What a Nanobody Needs to Recognize the Protease Prp

The target is the ribosomal processing cysteine protease Prp from Bacillales: MIAVEILYDGSNIKGFTVEGHAEYAQYGEDIVCSSVSILTIGTINSIIRMCKKEIKIEQDDGYIQVLLPKSIMKKDEAIILLTSMIYNLKDLEQNYPNNIQVLTK

The starting binder is this nanobody, with residues numbered sequentially along each chain: QVQLVESGGGLVQAGGSLRLSCAASGFTTSAVNSYWYRQAPGKEREWVAAISSGRGSTEYADSVKGRFTISRDNAKNTVYLQMNSLKPEDTAVYYCYVILFRAYWGQGTQVTVSA

Here is the predicted structure of the unmutated complex.
């Protein structure tokens, strides 16, 4: 089971964590792991390109934490991209409720 | 296994040029966005340049625009940063960076620009 937790600073999204995500290279493809990776990593790359800032990433085996700096947390580009990511992750959760959990406020 | 190996740093006089290389293994550089960052002593790491996947559109920080050029050689699986008209303010450790399943940083290459 993969757990995605959305992190907040007040009402603003400041980042997210992904836990239970193993590297794909070990076994080949898992559709839920692939989908989570594309949705989260694609969003991070889009925010970096549009906002031109470092996003803080802490990572360990099966765990990643992504934090936006305060300078971009309130930018429309970041808010829209993260909101889109959350919508797609929640749709994935609905289709695979035993494989992914998405934790929001 | 994903690896990024930077090279080409060194000491150069102001007004000079350097070309940094980031040799990649374990993935195809044209399939992902690649970035250059730099960190001067006592400062936060800052974004310098990006080259997108595919056709390779490029973007630059205002402080390097017109002086630096990011490029990719798909045959060598290598991303470059051509740095011209170097200034003492460009002195930093330069890192290449990608994000795939997790963040991958190179070890960094020192660039020192003397007056």
């Amino acid at each position: 089971m993969i757990a995605v937790e959305i992190l907040y600073d007040g009402s603003n999204i400041k980042g997210f964590t992904v836990e239970g995500h193993a590297e794909y290279a070990q076994y080949g493809e898992d559709i839920v792991c692939s989908s989570v990776s594309i949705l989260t990593i694609g969003t991070i790359n889009s925010i970096i390109r549009m906002c031109k800032k470092e996003i803080k990433i802490e990572q360990d085996d099966g765990y990643i934490q992504v934090l936006l700096p305060k300078s971009i947390m309130k930018k429309d580009e970041a808010i829209i991209l993260l909101t889109s990511m959350i919508y797609n992750l929640k749709d994935l959760e609905q289709n695979y409720p035993n494989n992914i959990q998405v934790l929001t406020k | 296994q994903v690896q990024l190996v930077e090279s080409g740093g060194g000491l150069v006089q102001a007004g000079g040029s350097l070309r940094l290389s980031c040799a990649a293994s374990g993935f195809t550089t044209s399939a992902v966005n690649s970035y250059w960052y730099r960190q001067a002593p006592g400062k936060e790491r800052e974004w310098v340049a990006a080259i997108s996947s595919g056709r390779g559109s490029t973007e630059y920080a205002d402080s390097v625009k017109g002086r630096f050029t990011i490029s990719r050689d798909n045959a060598k699986n290598t991303v470059y940063l051509q740095m011209n008209s170097l200034k003492p303010e460009d002195t930093a450790v330069y890192y290449c960076y990608v994000i795939l399943f997790r963040a991958y940083w190179g070890q960094g290459t020192q660039v020192t620009v003397s007056a």

All structures and outcomes here are computed predictions, untested by experiment.

1. How does the change Leu100→Asp, in the binder's CDR3 loop, compare with the starting design? It ranks far higher and becomes the incumbent, the best design so far. Leucine and aspartate alike only graze the target's Ile41, so the local contacts do not explain the gain. Elsewhere, the binder's framework Tyr37 gains a hydrogen bond to the backbone of target Lys53, and its Trp105 settles against target Glu54. A polar residue may better suit this scarcely engaged position.

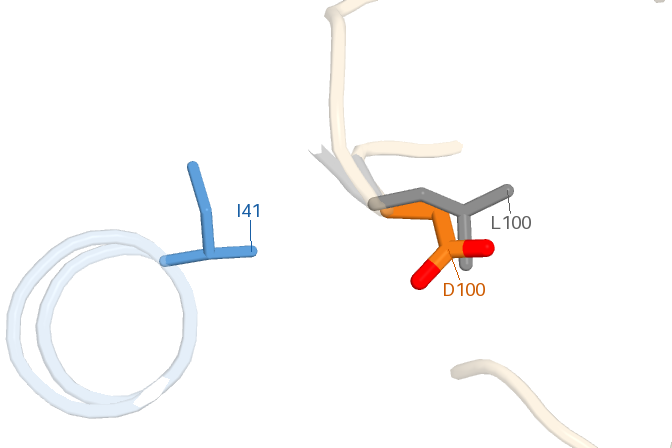
Leu100→Asp beside target Ile41, with the old side chain in gray, the new one in orange and target residues in blue. In every panel, a dashed line is a polar contact in that particular model; the description keeps to bonds found in a majority of the models.

2. What follows from Ile99→Lys, next door in CDR3? The design ranks far lower, and the incumbent stays. Ile99 rests against the target's Ile41, Ile44 and Ile57, while its backbone hydrogen-bonds to target Asn45. With lysine, the model cannot place the binder confidently. The likely cost is burying a charge among hydrocarbon side chains that cannot replace the water it gives up.

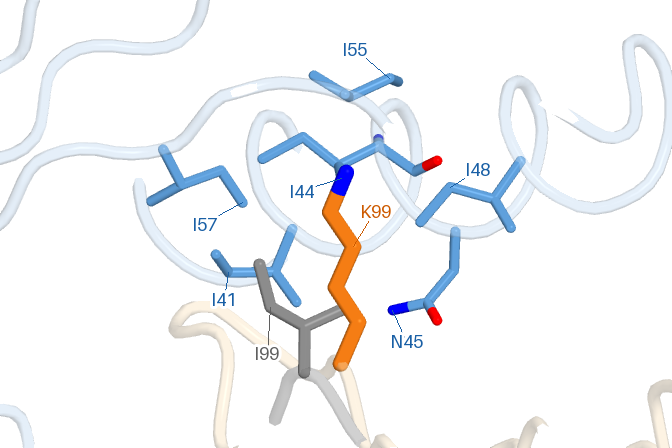
Ile99→Lys laid onto the earlier pose, with target Ile41, Ile44, Asn45, Ile48, Ile55 and Ile57.

3. Where does Asn33→Gln, in CDR1, leave the binder? It ranks far lower and is dropped. Asn33 only brushes the target's Asn45 and Arg49, whereas the longer glutamine presses on them and hydrogen-bonds to Arg49. Binder Arg102 also gains a salt bridge to target Asp61. However, binder Tyr37 loses its bond to the target's Lys53 backbone, and binder Ile99 loses its packing on target Ile44. The extra length may nudge the binder away from more valuable contacts.

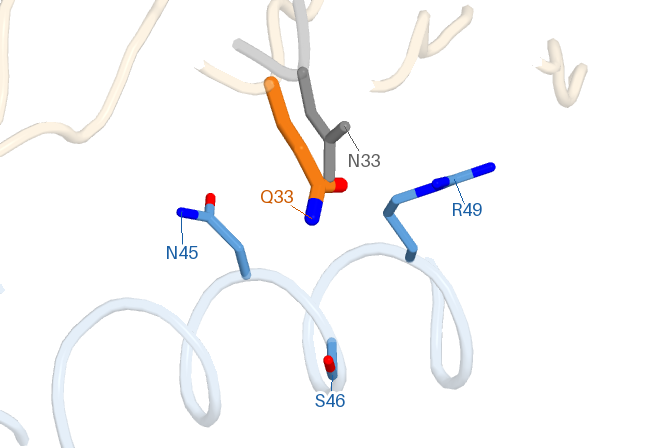
Asn33→Gln with target Asn45, Ser46 and Arg49.

4. And what of Asn33→Tyr? This too ranks far below the incumbent. Tyrosine likewise lies against target Asn45 and Arg49 and hydrogen-bonds to the arginine. Meanwhile, binder Tyr35 and Ser57 lose their hold on that arginine, and the backbone of binder Ile99 loses its bond to Asn45. Both larger residues tried here make new contacts at their neighbors' expense, which suggests that space is limited.

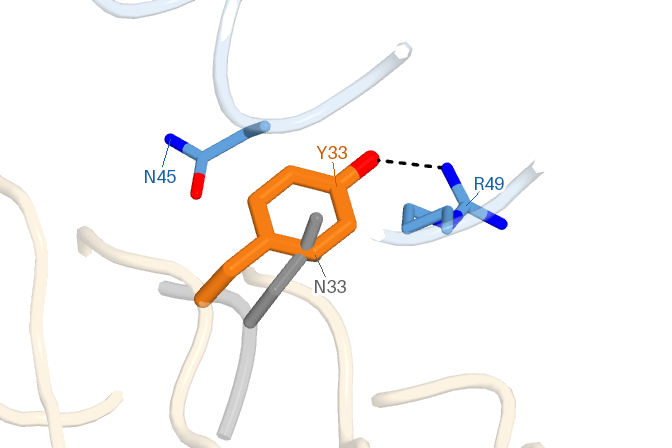
Asn33→Tyr with target Asn45 and Arg49.

5. How does Ile99→Arg fare in CDR3? It ranks far lower, so isoleucine stays. The snug fit against the target's Ile41, Ile44 and Ile57 gives way to a complex with no reliable predicted arrangement. Arginine is long and ends in a charged group that needs polar partners, so it probably suits this oily patch no better than lysine does.

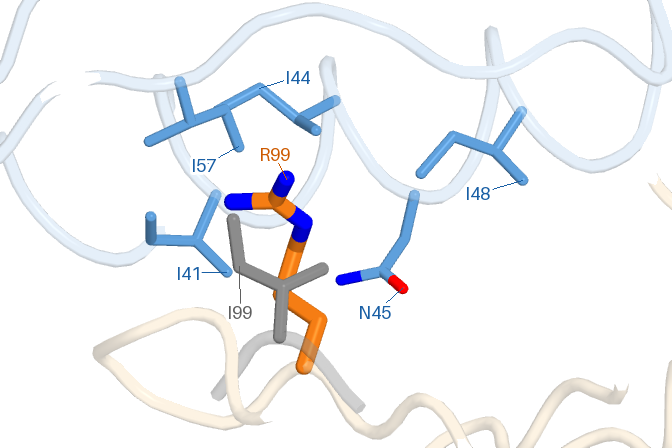
Arg in place of Ile99, laid onto the earlier pose, with target Ile41, Ile44, Asn45, Ile48 and Ile57.

6. What does Tyr35→Met do in CDR1? The change ranks far lower and is set aside. Tyr35 lies against Ile48 and Arg49 on the target's helix and hydrogen-bonds to the side chain and backbone of target Asn45. With methionine, the binder's placement becomes uncertain. Methionine is hydrophobic but lacks both the flat ring and the hydroxyl, and this step alone cannot say which matters more.

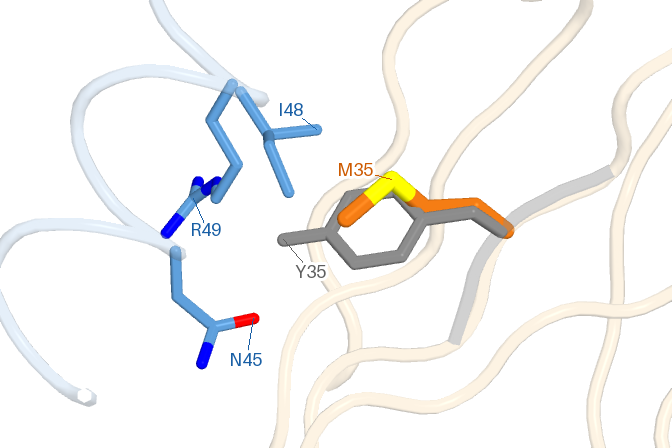
Tyr35→Met laid onto the earlier pose, with target Asn45, Ile48 and Arg49.

7. What is the effect of Ala103→Tyr, in CDR3? The variant ranks far lower, leaving the incumbent in place. Ala103 sits against a target strand, touching Ile57 and forming a backbone hydrogen bond with Gln59. The tyrosine variant yields no trustworthy docking. A bulky, rigid ring may not fit where the binder's main chain must approach so closely.

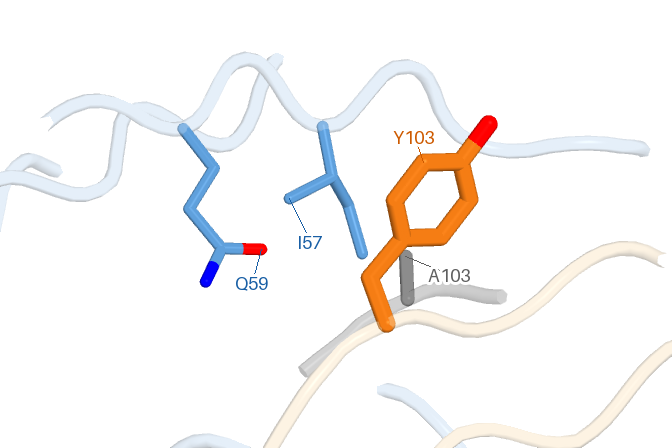
Ala103→Tyr with target Ile57 and Gln59.

8. How does the binder respond to Ile99→Gly? It ranks far lower, and the change is discarded. Glycine has no side chain to lay against the target's Ile41, Ile44 and Ile57, and the model finds no dependable pose. Avoiding charge is evidently not enough. The patch seems to need filling, and glycine's flexibility may also loosen the loop.

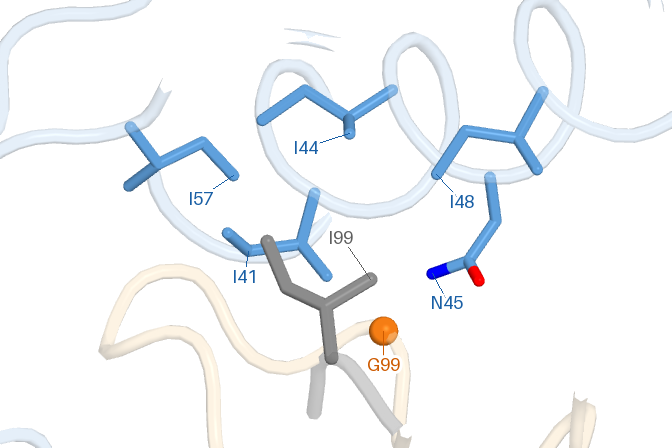
Ile99→Gly laid onto the earlier pose, with target Ile41, Ile44, Asn45, Ile48 and Ile57.

9. Where does Ile99→Leu land? It ranks higher and becomes the incumbent, keeping Asp100. Leucine preserves the packing on target Ile41, Ile44 and Ile57 and the backbone bond to target Asn45, and now also nestles against Asn45. It matches isoleucine in size and oiliness but branches farther from the main chain, a shape that apparently fits this surface better.

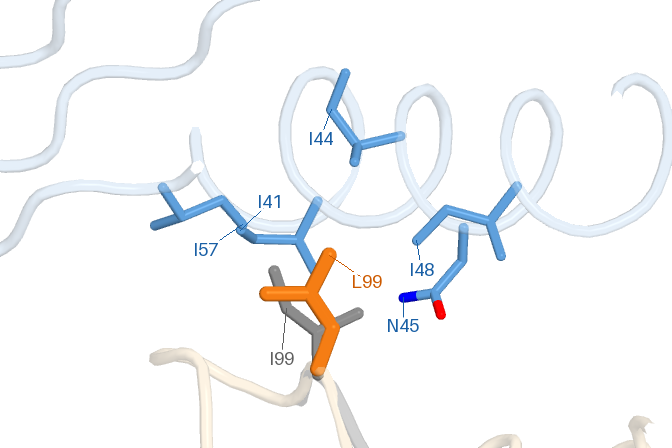
Ile99→Leu with target Ile41, Ile44, Asn45, Ile48 and Ile57.

10. What comes of Phe101→Arg, also in CDR3? The design ranks higher, and arginine joins Leu99 and Asp100 in the new incumbent. Phenylalanine leans on the target's Ser37, while arginine only skims target Ser37, Ile41 and Ile64. No firm new contact accounts for the gain. Possibly this partly exposed position prefers a side chain that is comfortable in water to a hydrophobic ring.

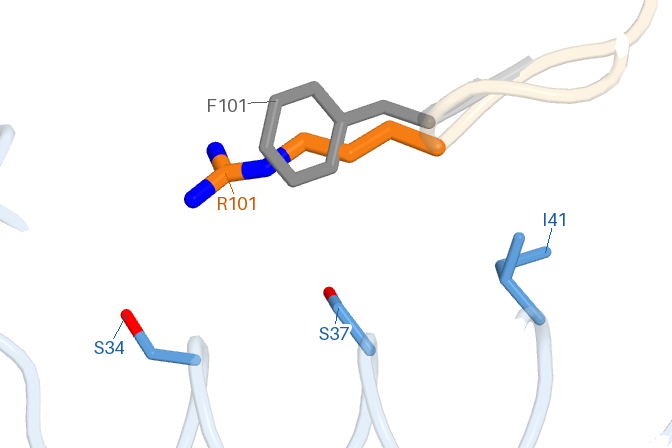
Phe101→Arg with target Ser34, Ser37 and Ile41.

11. How does Tyr97→Pro, at the base of CDR3, turn out? It ranks far lower and is not kept. Tyr97 makes only glancing contact with target Ile48 and Ile57, and proline makes no lasting contact. The losses spread: binder Tyr35 comes off target Arg49, and binder Tyr37 and Arg102 lose their bonds to the target backbone at Lys53 and Asp60, respectively. Proline restricts the main chain and lacks an amide hydrogen, so it may distort the strand supporting the loop.

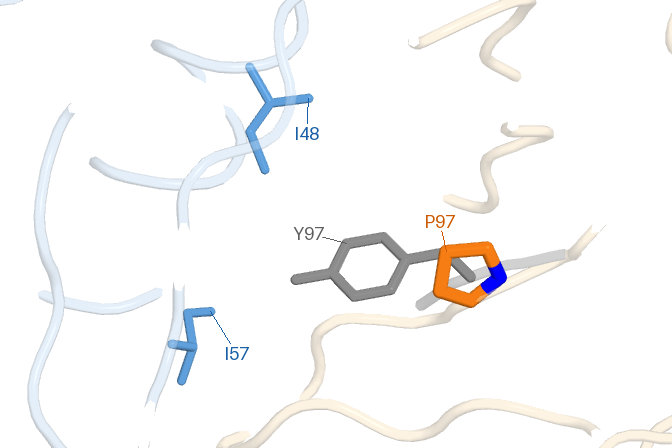
Tyr97→Pro with target Ile48 and Ile57.

12. What happens with Tyr35→Phe in CDR1? It ranks about level with the incumbent, which keeps tyrosine. Phenylalanine still lies against target Ile48 and Arg49 but has no hydroxyl to bond with target Asn45. Binder Asn33 picks up a hydrogen bond to Asn45, perhaps compensating. Set beside methionine in step 6, this suggests that the aromatic ring matters more than the hydroxyl.

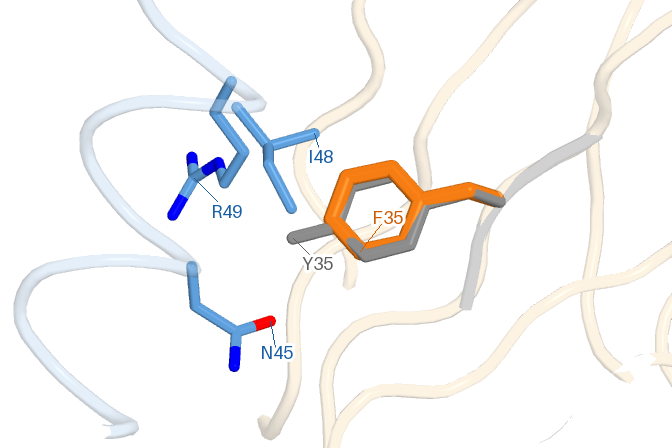
Tyr35→Phe with target Asn45, Ile48 and Arg49.

13. What does the CDR3 change Arg102→Tyr bring? The rank is essentially unchanged, and arginine stays. Either residue rests on the target's Gln59. Arginine hydrogen-bonds to the target backbone at Asp60, while tyrosine does so at Gly62, and in the variant binder Arg101 also meets target His21. A positive charge appears unnecessary when another long side chain can both pack and hydrogen-bond.

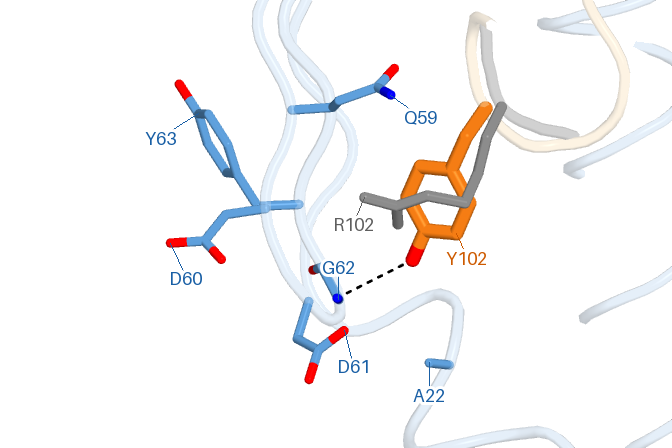
Arg102→Tyr with target Ala22, Gln59, Asp60, Asp61, Gly62 and Tyr63.

14. How does Glu59→Tyr, in the binder's CDR2, compare? It ranks far lower, and glutamate is retained. Binder Glu59 lies against target Arg49 and forms a salt bridge with it. With tyrosine, the model no longer settles on a convincing complex. The lost charge pairing is the likely cause, though the ring's bulk may contribute.

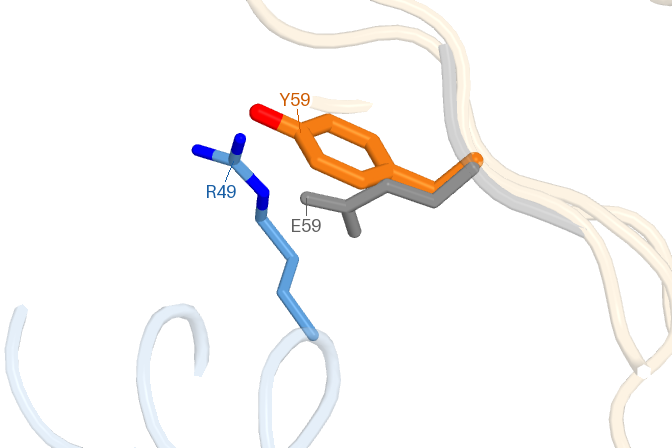
Glu59→Tyr laid onto the earlier pose, with target Arg49.

15. What results from Ala103→Gln in CDR3? The two designs rank about the same, so alanine remains. Glutamine keeps the packing on target Ile57 and the backbone bond to target Gln59, and adds a hydrogen bond to the backbone of Ile57 without evident benefit. The position thus accepts more than a methyl group. A slim, flexible chain can probably find room where the tyrosine of step 7 cannot.

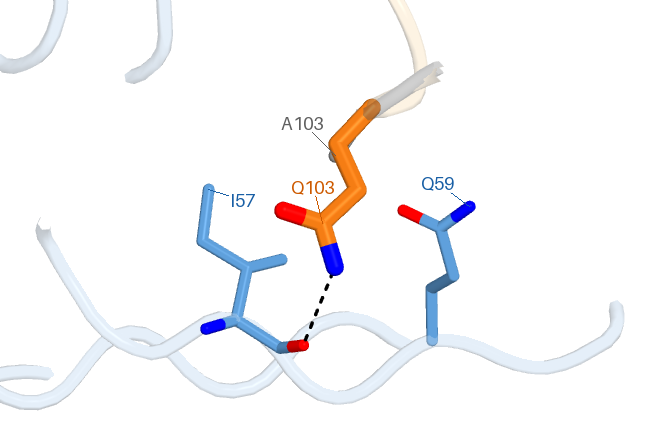
Ala103→Gln with target Ile57 and Gln59.

16. How does Arg101→Gln perform in CDR3? It ranks alongside the incumbent and is not adopted. Arginine's faint contacts with target Ser37, Ile41 and Ile64 are exchanged for a hydrogen bond to Ser37. Since neutral glutamine does as well, the gain in step 10 probably comes from replacing phenylalanine with something polar rather than from positive charge.

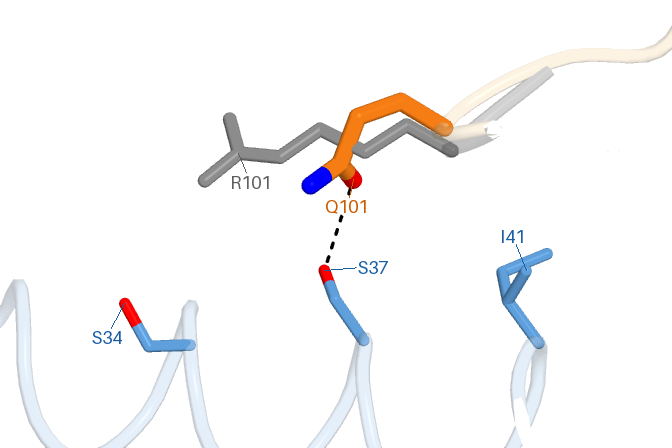
Arg101→Gln with target Ser34, Ser37 and Ile41.

17. What about Arg55→Gly, in CDR2? The rank hardly moves, and the incumbent stands. Neither arginine nor glycine makes persistent contact with the target. Even a drastic difference in size and charge can matter little at a position outside the interface.

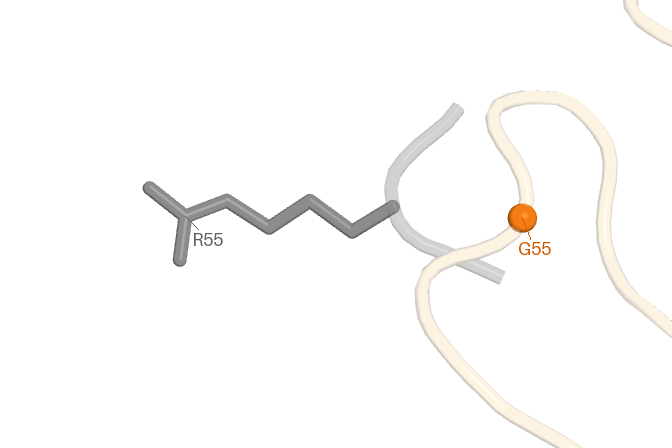
Arg55→Gly, with no target residue near enough to be drawn.

The best design overall is the incumbent from step 10, carrying Ile99→Leu, Leu100→Asp and Phe101→Arg. It ranks far higher than the start, and its interface is predicted with confidence.

Its sequence is: QVQLVESGGGLVQAGGSLRLSCAASGFTTSAVNSYWYRQAPGKEREWVAAISSGRGSTEYADSVKGRFTISRDNAKNTVYLQMNSLKPEDTAVYYCYVLDRRAYWGQGTQVTVSA

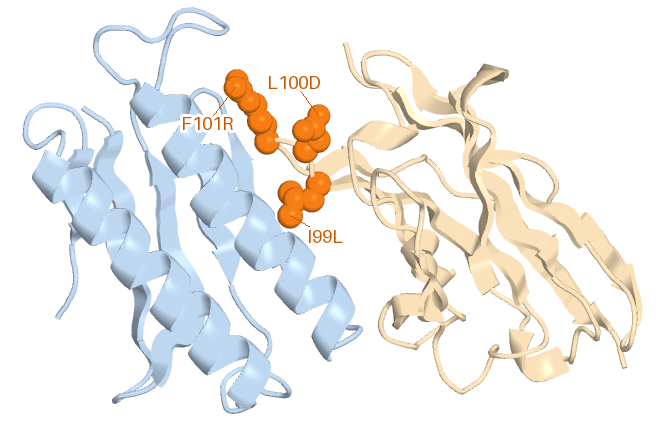
The whole final complex, with the target in pale blue, the binder in pale orange and the side chains that differ from the start as orange spheres.

Against Prp, the predictions favor a branched hydrophobic side chain at binder position 99 to cover the target's Ile41, Ile44 and Ile57, with leucine the best of those tried. They favor an aromatic ring at binder position 35, lying on target Ile48 and Arg49, and glutamate at binder position 59 to pair with that arginine. Along the target's strand, binder position 102 accepts arginine or tyrosine, and position 103 accepts alanine or glutamine while keeping its backbone bond to target Gln59. The lightly engaged binder positions 100 and 101 do better with the polar residues tried than with the original hydrophobic ones.

The modelled interface also draws on framework residues that no step changes. Binder Tyr37, Arg45 and Trp105 gather around target Glu54, with Arg45 forming a salt bridge, while binder Trp47 and Tyr60 meet target Lys52. Within the binder, the predictions argue against a positive charge or glycine at 99, larger residues in place of Asn33, methionine at 35, tyrosine at 59 or 103, and proline at 97. They favor a new contact only when it leaves the established fit intact.